Designing a minibinder against glycine cleavage system H protein

The binder covered a patch of glycine cleavage system H protein where exposed hydrophobic side chains, on strands and loops, lay among acidic residues, several of them on an adjoining helical stretch.

Target sequence: MNFPQNLKYTNEHEWIRVEGDIAYVGITDYAQEQLGDIVFVDIPTVGETLEAGETFGTIEVVKTISDLFLPLAGEILEQNEALEENPELVNKDPYGEGWLIKMKPADASAAEDLLDAEAYKAVVNG

Starting binder, 66 residues: SSERERMIEQLRESLEHVSRLERRLERQLRKPGIPPSKRERIEMVIEEIEEYMRELRRQLEELQRQ

Computed backbone of the complex, before any changes:
């Protein structure tokens, strides 16, 4: 199970990577393993500004639809277009090519309040 | 009985979900130029959906007989 040290995490198994004024968001290796094969990723919120903890999209597997919760308040700039054709990238490379959205955080420093890799590892093992 | 009715409604909602998912996947199979490995993956998921739908229908029938 991989827990990159350069990311912040939520209790709902999202990760966020802040890169200056923008950030990338995805689901963790643990989350994709628990969900199974990803069939569709739907991000209807591109262009919207949401609060932290709001649903920004859904992941669809055979048995269920799982909500995706925004780690930080901000604007949803883009969805990962590769997932339309290759949703399995979320399973194969959740921290890399399997990213879900690019966003502009309202306050990037708020990421300091999210879980680091050690704290998130404790959630998974908990 | 309201518990039973709620369970029946949840099963019907699940059947609607997987039916919509199957139709969406079938549309993807009809796209020109789909790579063989992607076709095979989608076909495997469709088979899983159909198996799950049979299970949901079985459960629904059982609850409706009670």
């Amino acid at each position: 199970m991989n827990f990159p040290q350069n990311l912040k995490y939520t209790n709902e198994h999202e990760w966020i990577r802040v890169e200056g004024d923008i950030a990338y968001v995805g689901i963790t290796d643990y989350a994709q393993e628990q969900l199974g094969d990803i069939v569709f990723v739907d991000i209807p919120t591109v262009g919207e500004t949401l609060e932290a903890g709001e649903t920004f999209g859904t992941i669809e597997v055979v048995k269920t639809i799982s909500d995706l919760f925004l780690p930080l308040a901000g604007e949803i700039l883009e969805q990962n277009e590769a997932l339309e054709e290759n949703p399995e990238l979320v399973n194969k490379d959740p921290y890399g090519e399997g990213w879900l959205i690019k966003m502009k955080p309202a306050d990037a420093s708020a990421a300091e309040d999210l879980l680091d890799a050690e704290a998130y590892k404790a959630v998974v093992n908990g | 009985s309201s518990e039973r009715e709620r369970m029946i409604e949840q099963l019907r909602e699940s059947l609607e979900h997987v039916s919509r998912l199957e139709r969406r996947l079938e549309r993807q199979l009809r796209k020109p130029g789909i790579p063989p490995s992607k076709r095979e993956r989608i076909e495997m998921v469709i088979e899983e959906i159909e198996e799950y739908m049979r299970e949901l229908r079985r459960q629904l029938e059982e609850l409706q007989r009670q």

On the binder's first helix, L21, R24, L25 and Q28 gathered around target F40, while H17 reached target E60. The second helix ran from target E85 and E88 past V39 to V62. All structures and binding changes described here were computational predictions, not experimental observations. Each candidate was made from the working design, the best one up to that point.

The first candidate combined L21->I, R41->Q and E48->L. L21 had rested on target V39, F40 and E60, R41 had engaged target E88 and the I38 backbone, and E48 had grazed target V62. The predicted effect was strongly negative, with no reliable binding mode, so the starting design stayed. Branching near the backbone at position 21 may have spoiled central packing, though the other mutations could have contributed.

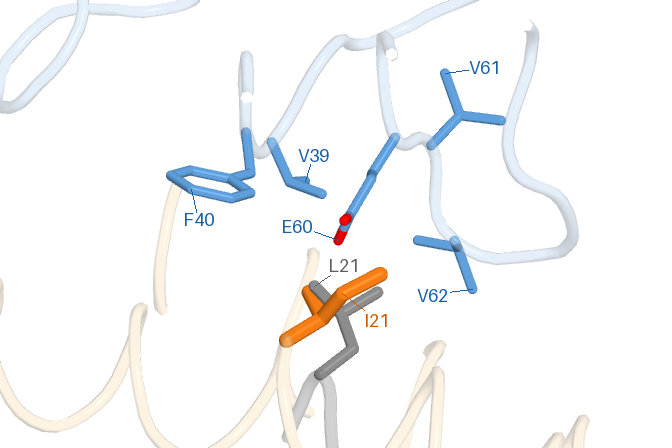
L21->I beside target V39, F40 and E60, with the old side chain gray, the new one orange and the target residues blue. Dashes in these pictures mark polar contacts in a single prediction; some don't hold up in repeat predictions, and the text doesn't count them.

Next, R24->M and Q28->T changed two neighbours of target F40; R24 had also formed salt bridges with target D42 and E60. The pair was predicted to be highly deleterious and was dropped. The binder could not be placed with confidence, perhaps because it had lost both charge pairing and cover for the ring.

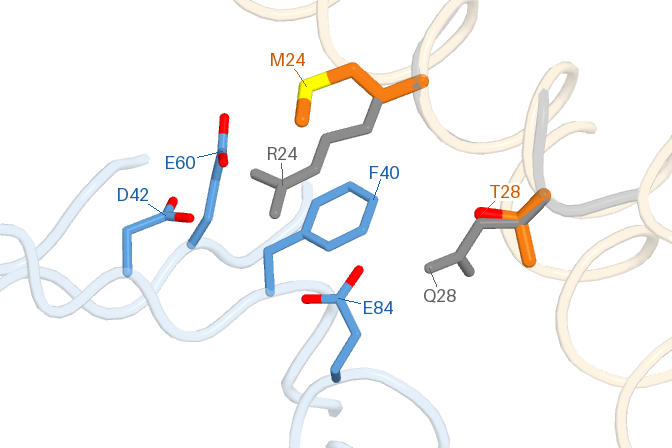
R24->M and Q28->T overlaid on the earlier pose, near target F40, D42 and E60.

On the second helix, K38->R and R41->G replaced the salt-bridge partners of target E85 and E88, respectively. This was expected to enhance affinity and became the working design. R38 hydrogen-bonded to the backbone of target E84 and E85 and lay against E85 and P87, while G41 made no lasting contact. Arginine's broad, donor-rich tip probably outweighed the loss at position 41.

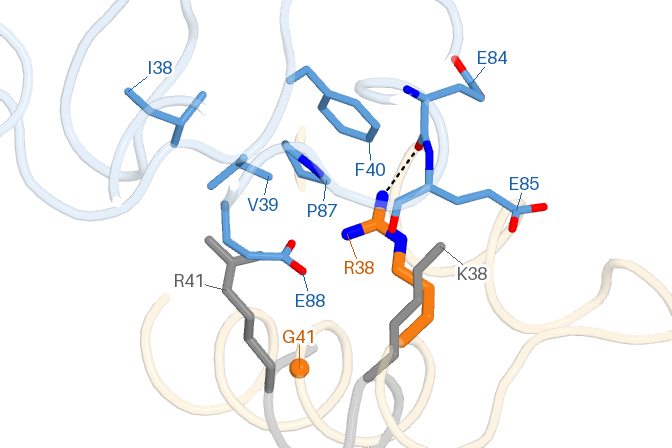
K38->R and R41->G with target I38, E84, E85, P87 and E88.

Q28->I altered a contact with target F40, and came with E40->A at a binder position off the interface. The predicted effect was negative, and neither was kept. I28 still touched the ring, but binder R24 lost its salt bridge to target D42, a possible cause that could not be assigned to either mutation.

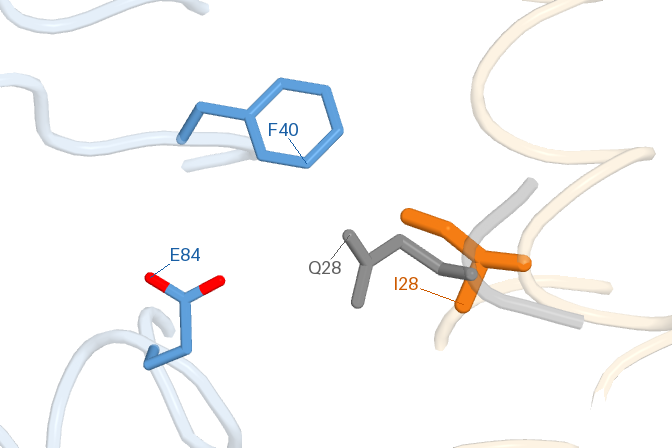
Q28->I beside target F40 and E84.

R24->Y was then paired with I49->V. The arginine had contacted target F40, D42 and E60, and the isoleucine target V62. Expected to reduce affinity sharply, the candidate gave no convincing complex and was discarded. Tyrosine cannot form salt bridges and valine has less reach, so both helices may have lost grip.

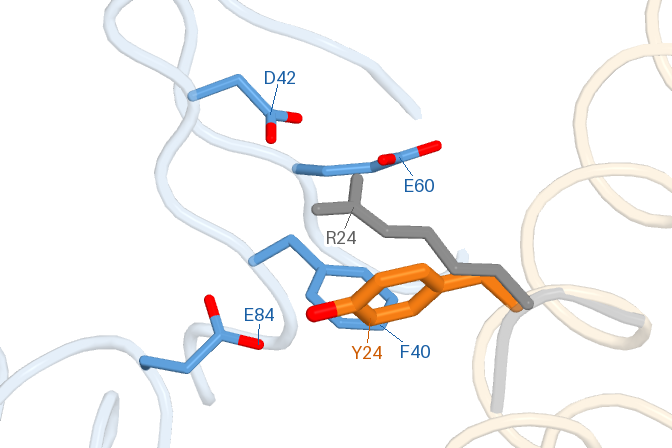
R24->Y superposed on the earlier pose, with target F40, D42 and E60.

K31->L changed a loop lysine, by then paired with target E84, while E48->D shortened a side chain resting on target V62. These were predicted to be severely deleterious and were left behind. No dependable pose emerged; the missing salt bridge and poorer cover of the valine were both plausible causes.

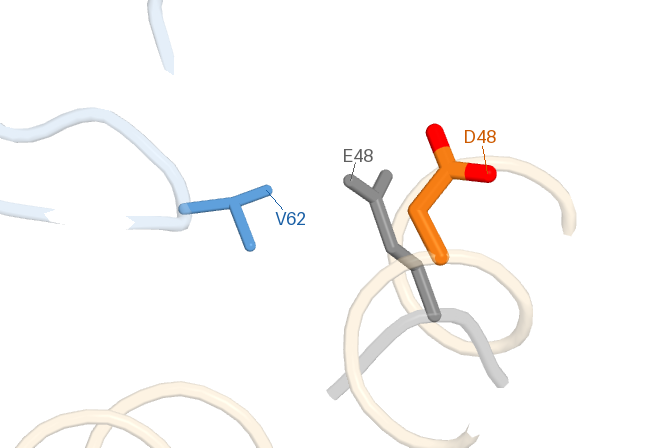
E48->D next to target V62.

Another candidate carried R20->Y, L25->I and V45->I. R20 had no regular partner, L25 touched target V39 and F40, and V45 touched target V39. The set was expected to reduce affinity and was not adopted. Y20 stayed free, I25 lost target F40, and I45 only brushed its neighbours. Despite gains elsewhere, binder H17 lost its bond to the target V62 backbone and R24 its bridge to target D42, suggesting that the isoleucines had shifted the helices.

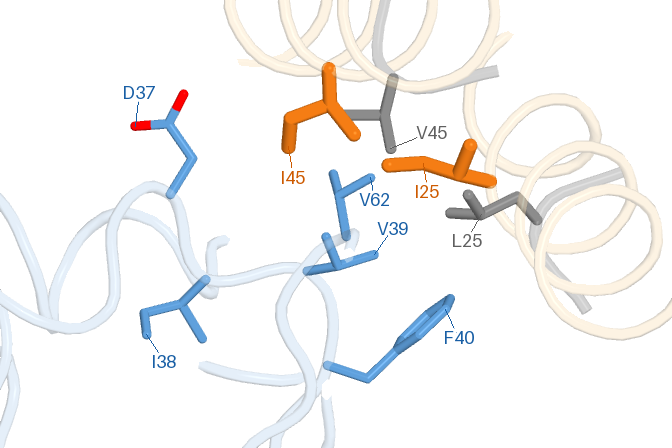
V45->I and L25->I among target D37, I38, V39, F40 and V62.

L25->F enlarged the residue over target V39 and F40, and R38->E reversed the charge facing target E84 and E85. A large negative effect was predicted, leaving the working design unchanged. The binder's placement became uncertain. Repulsion from the acidic stretch seemed likely, although the bulkier ring might also have crowded the interface.

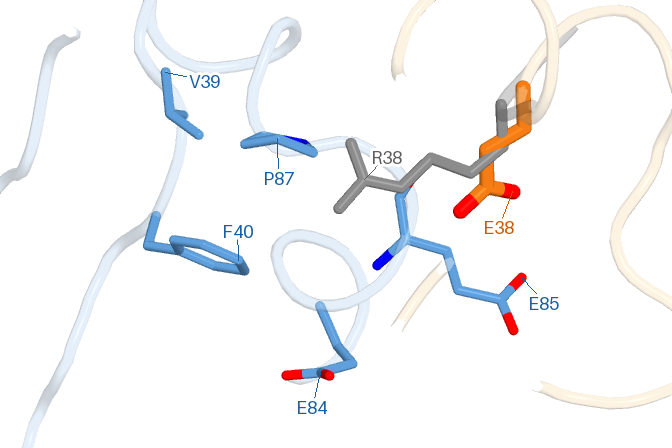
R38->E laid over the earlier pose, near target E84, E85 and P87.

H17->R came together with G41->R. The histidine had touched target E60, I65 and the V62 backbone, whereas the glycine had no stable contact. This candidate was predicted to be strongly beneficial and took over as the working design. R17 formed a salt bridge with target E60, hydrogen-bonded to the backbone of target V61, V62 and K63, and lay along T64 and I65. The restored R41 regained target I38 and E88 and added a hydrogen bond to N91. Binder Y52 also settled against target V62, although R24 lost both salt bridges and R38 its bond to target E84. Both new arginines probably helped, each pairing with an acid while also holding the backbone.

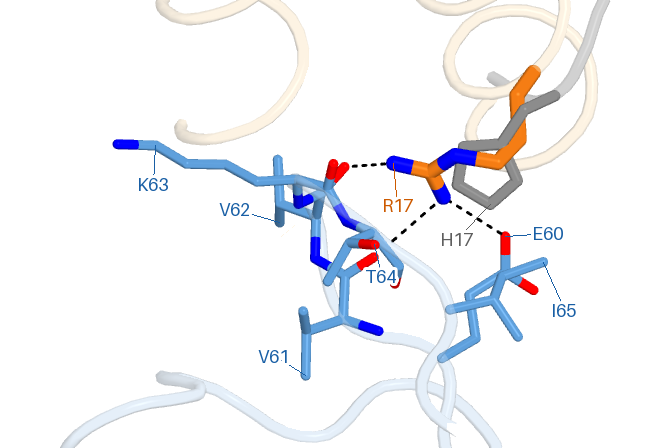
H17->R against the target segment from E60 to I65.

From there came R24->E, E48->D and Y52->W. R24 had leaned on target F40, E48 sat near the like-charged target D37, and Y52 covered target V62 and K63. The trio was expected to reduce affinity greatly and was rejected. With no trustworthy pose to inspect, an added acid facing an acidic surface and an oversized ring were only suspects.

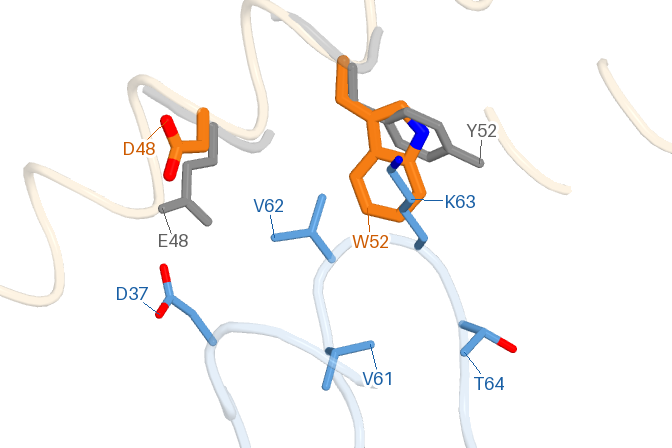
Y52->W and E48->D on the earlier pose, with target D37, V62 and K63.

R17->F replaced the arginine spanning target E60 to I65, and L21->M the leucine over target V39, F40 and E60. The predicted effect was markedly negative, so neither went forward. The complex was poorly defined, probably in part because phenylalanine could supply neither the salt bridge nor the hydrogen bonds.

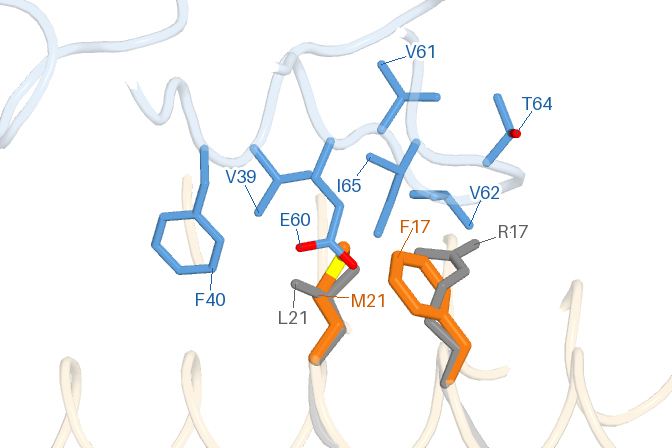
R17->F and L21->M overlaid on the earlier pose, near target V39, F40, E60 and I65.

R24->L, Q28->F and E48->I put hydrophobic residues at two positions touching target F40 and one near target D37. The combination was predicted to be very deleterious, lacked a credible pose and was set aside. Since R24 had already lost its salt bridges, its shape or overall charge may have mattered, or F28 may have been too bulky.

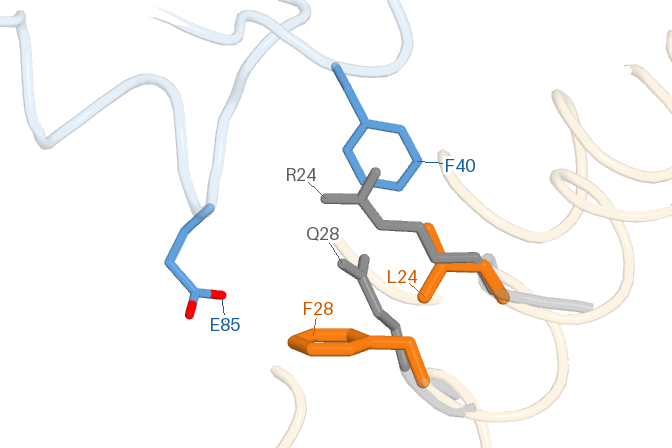
Q28->F and R24->L superposed on the earlier pose, beside target F40 and E85.

Of S19->E, Q28->M and M53->K, only the glutamine mutation involved an existing contact, with target F40. The candidate was predicted to be neutral and was not retained. M28 kept that contact, and binder R38 recovered its bond to the target E84 backbone. The glutamine amide appeared dispensable.

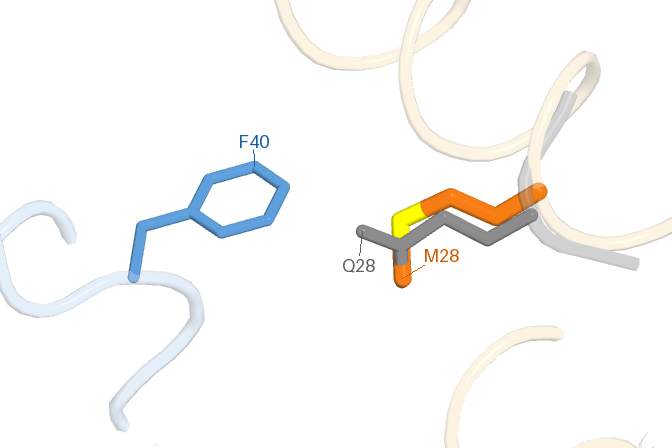
Q28->M against target F40.

Then came E9->R, V18->A and Y52->F. E9 lay clear of the target, V18 skimmed target V62, and Y52 sat on target V62 and K63. The predicted effect was positive, and all three entered the working design. F52 held the same contacts, R9 and A18 made no persistent ones, and binder E48 now rested on target V62. Better packing around that valine, or a more positive binder facing an acidic target, could have explained the gain.

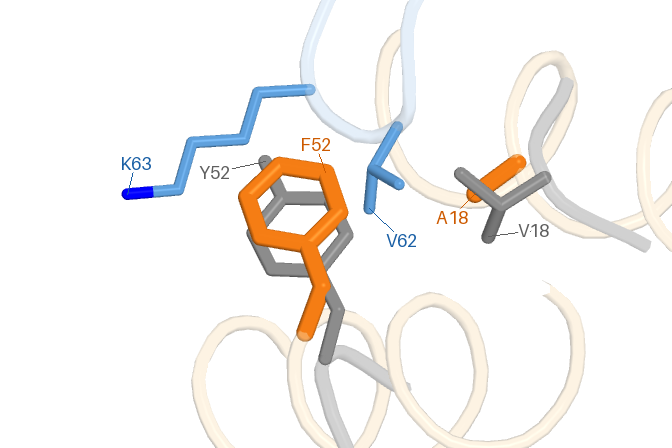
Y52->F and V18->A with target V62 and K63.

L11->I, away from the interface, accompanied another try of Q28->I over target F40. Affinity was expected to stay about the same, and the working design stood. I11 made no contact and I28 still met the ring. The earlier setback with I28 therefore perhaps reflected its partner mutation or the different background.

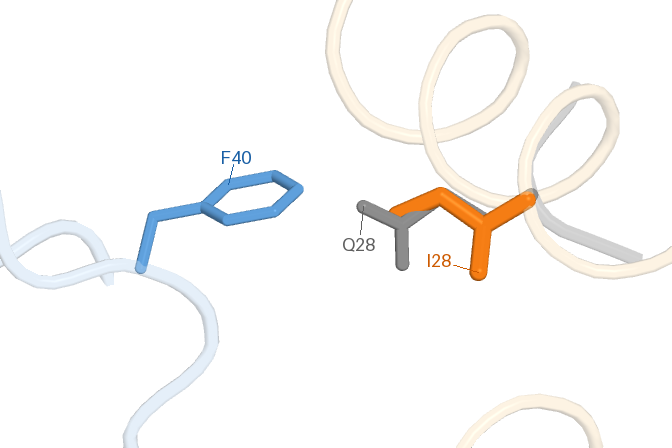
Q28->I next to target F40.

R17->Y, R38->N and I49->L changed residues contacting the target's E60 to I65 segment, E85 and V62, respectively. Together they were predicted to be strongly deleterious and were abandoned. No clear binding mode remained, most likely because two arginines that held the target backbone were gone.

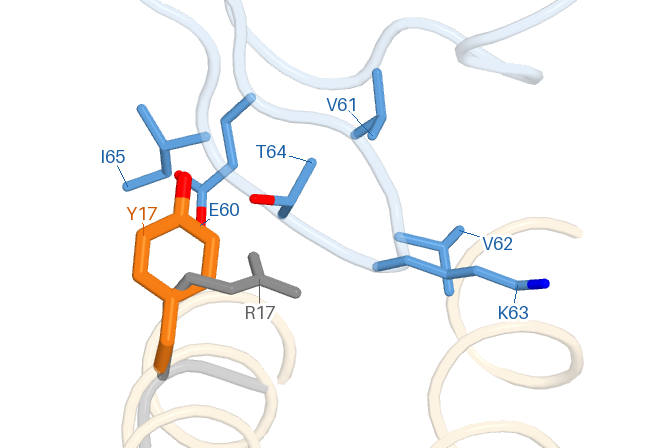
R17->Y on the earlier pose, alongside target E60 to I65.

S37->E and Q59->E added acids at second-helix positions with no sustained target contact. Their predicted effect was neutral, and they were not kept. Neither glutamate engaged the target, suggesting that negative charge was tolerated outside the interface.

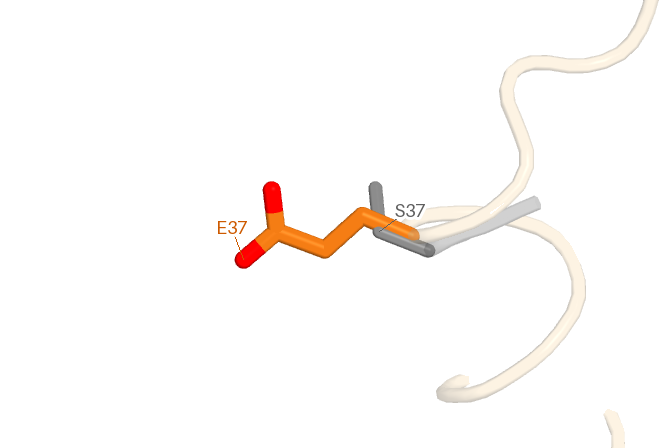
S37->E, with no target residue near enough to be drawn.

I49->V and F52->I trimmed two residues lying on target V62, the latter also on K63. This was expected to reduce affinity substantially and was not carried forward. The binder found no well-defined position, plausibly because the smaller side chains no longer covered the valine.

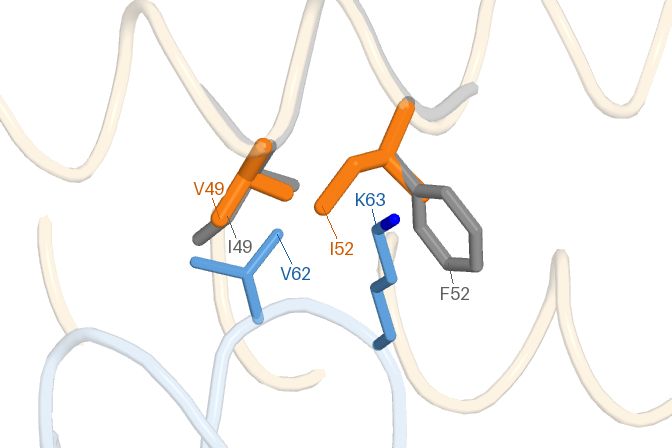
F52->I and I49->V laid over the earlier pose, with target V62 and K63.

The best design overall carried E9->R, H17->R, V18->A, K38->R and Y52->F, with R41 restored. Its interface was modelled with confidence, and it was predicted to bind far better than the start.

Final sequence: SSERERMIRQLRESLERASRLERRLERQLRKPGIPPSRRERIEMVIEEIEEFMRELRRQLEELQRQ

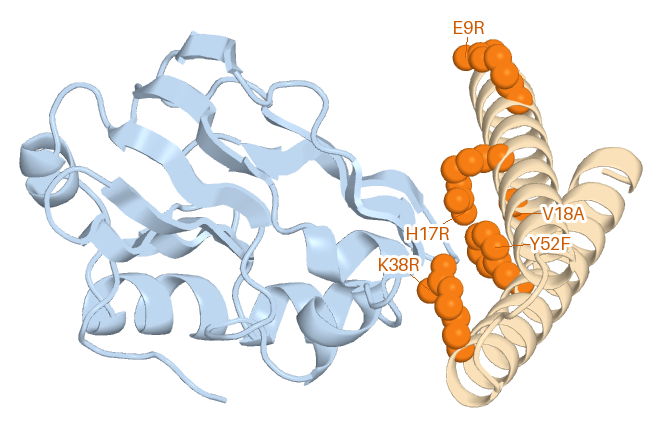
The whole final complex, with the target pale blue, the binder pale orange and side chains that differ from the start as orange spheres.

The predictions favored a hydrophobic centre flanked by arginines. Binder L21, L25 and V45 covered the target's V39 and F40 patch, while I49 and an aromatic residue at 52, phenylalanine in the best design, covered target V62. Binder R17, R38 and R41 met target E60, E85 and E88, respectively, and each also bonded to the backbone, although position 41 had tolerated glycine alongside R38. Every candidate replacing binder R24 or E48 fared much worse, always with other mutations present, whereas position 28 could accept methionine or isoleucine. With the caveat that no mutation was tested alone, the predictions argued against aromatic residues at 17, acids at 24 or 38, reshaping the central leucines, and shrinking the side chains at 49 and 52.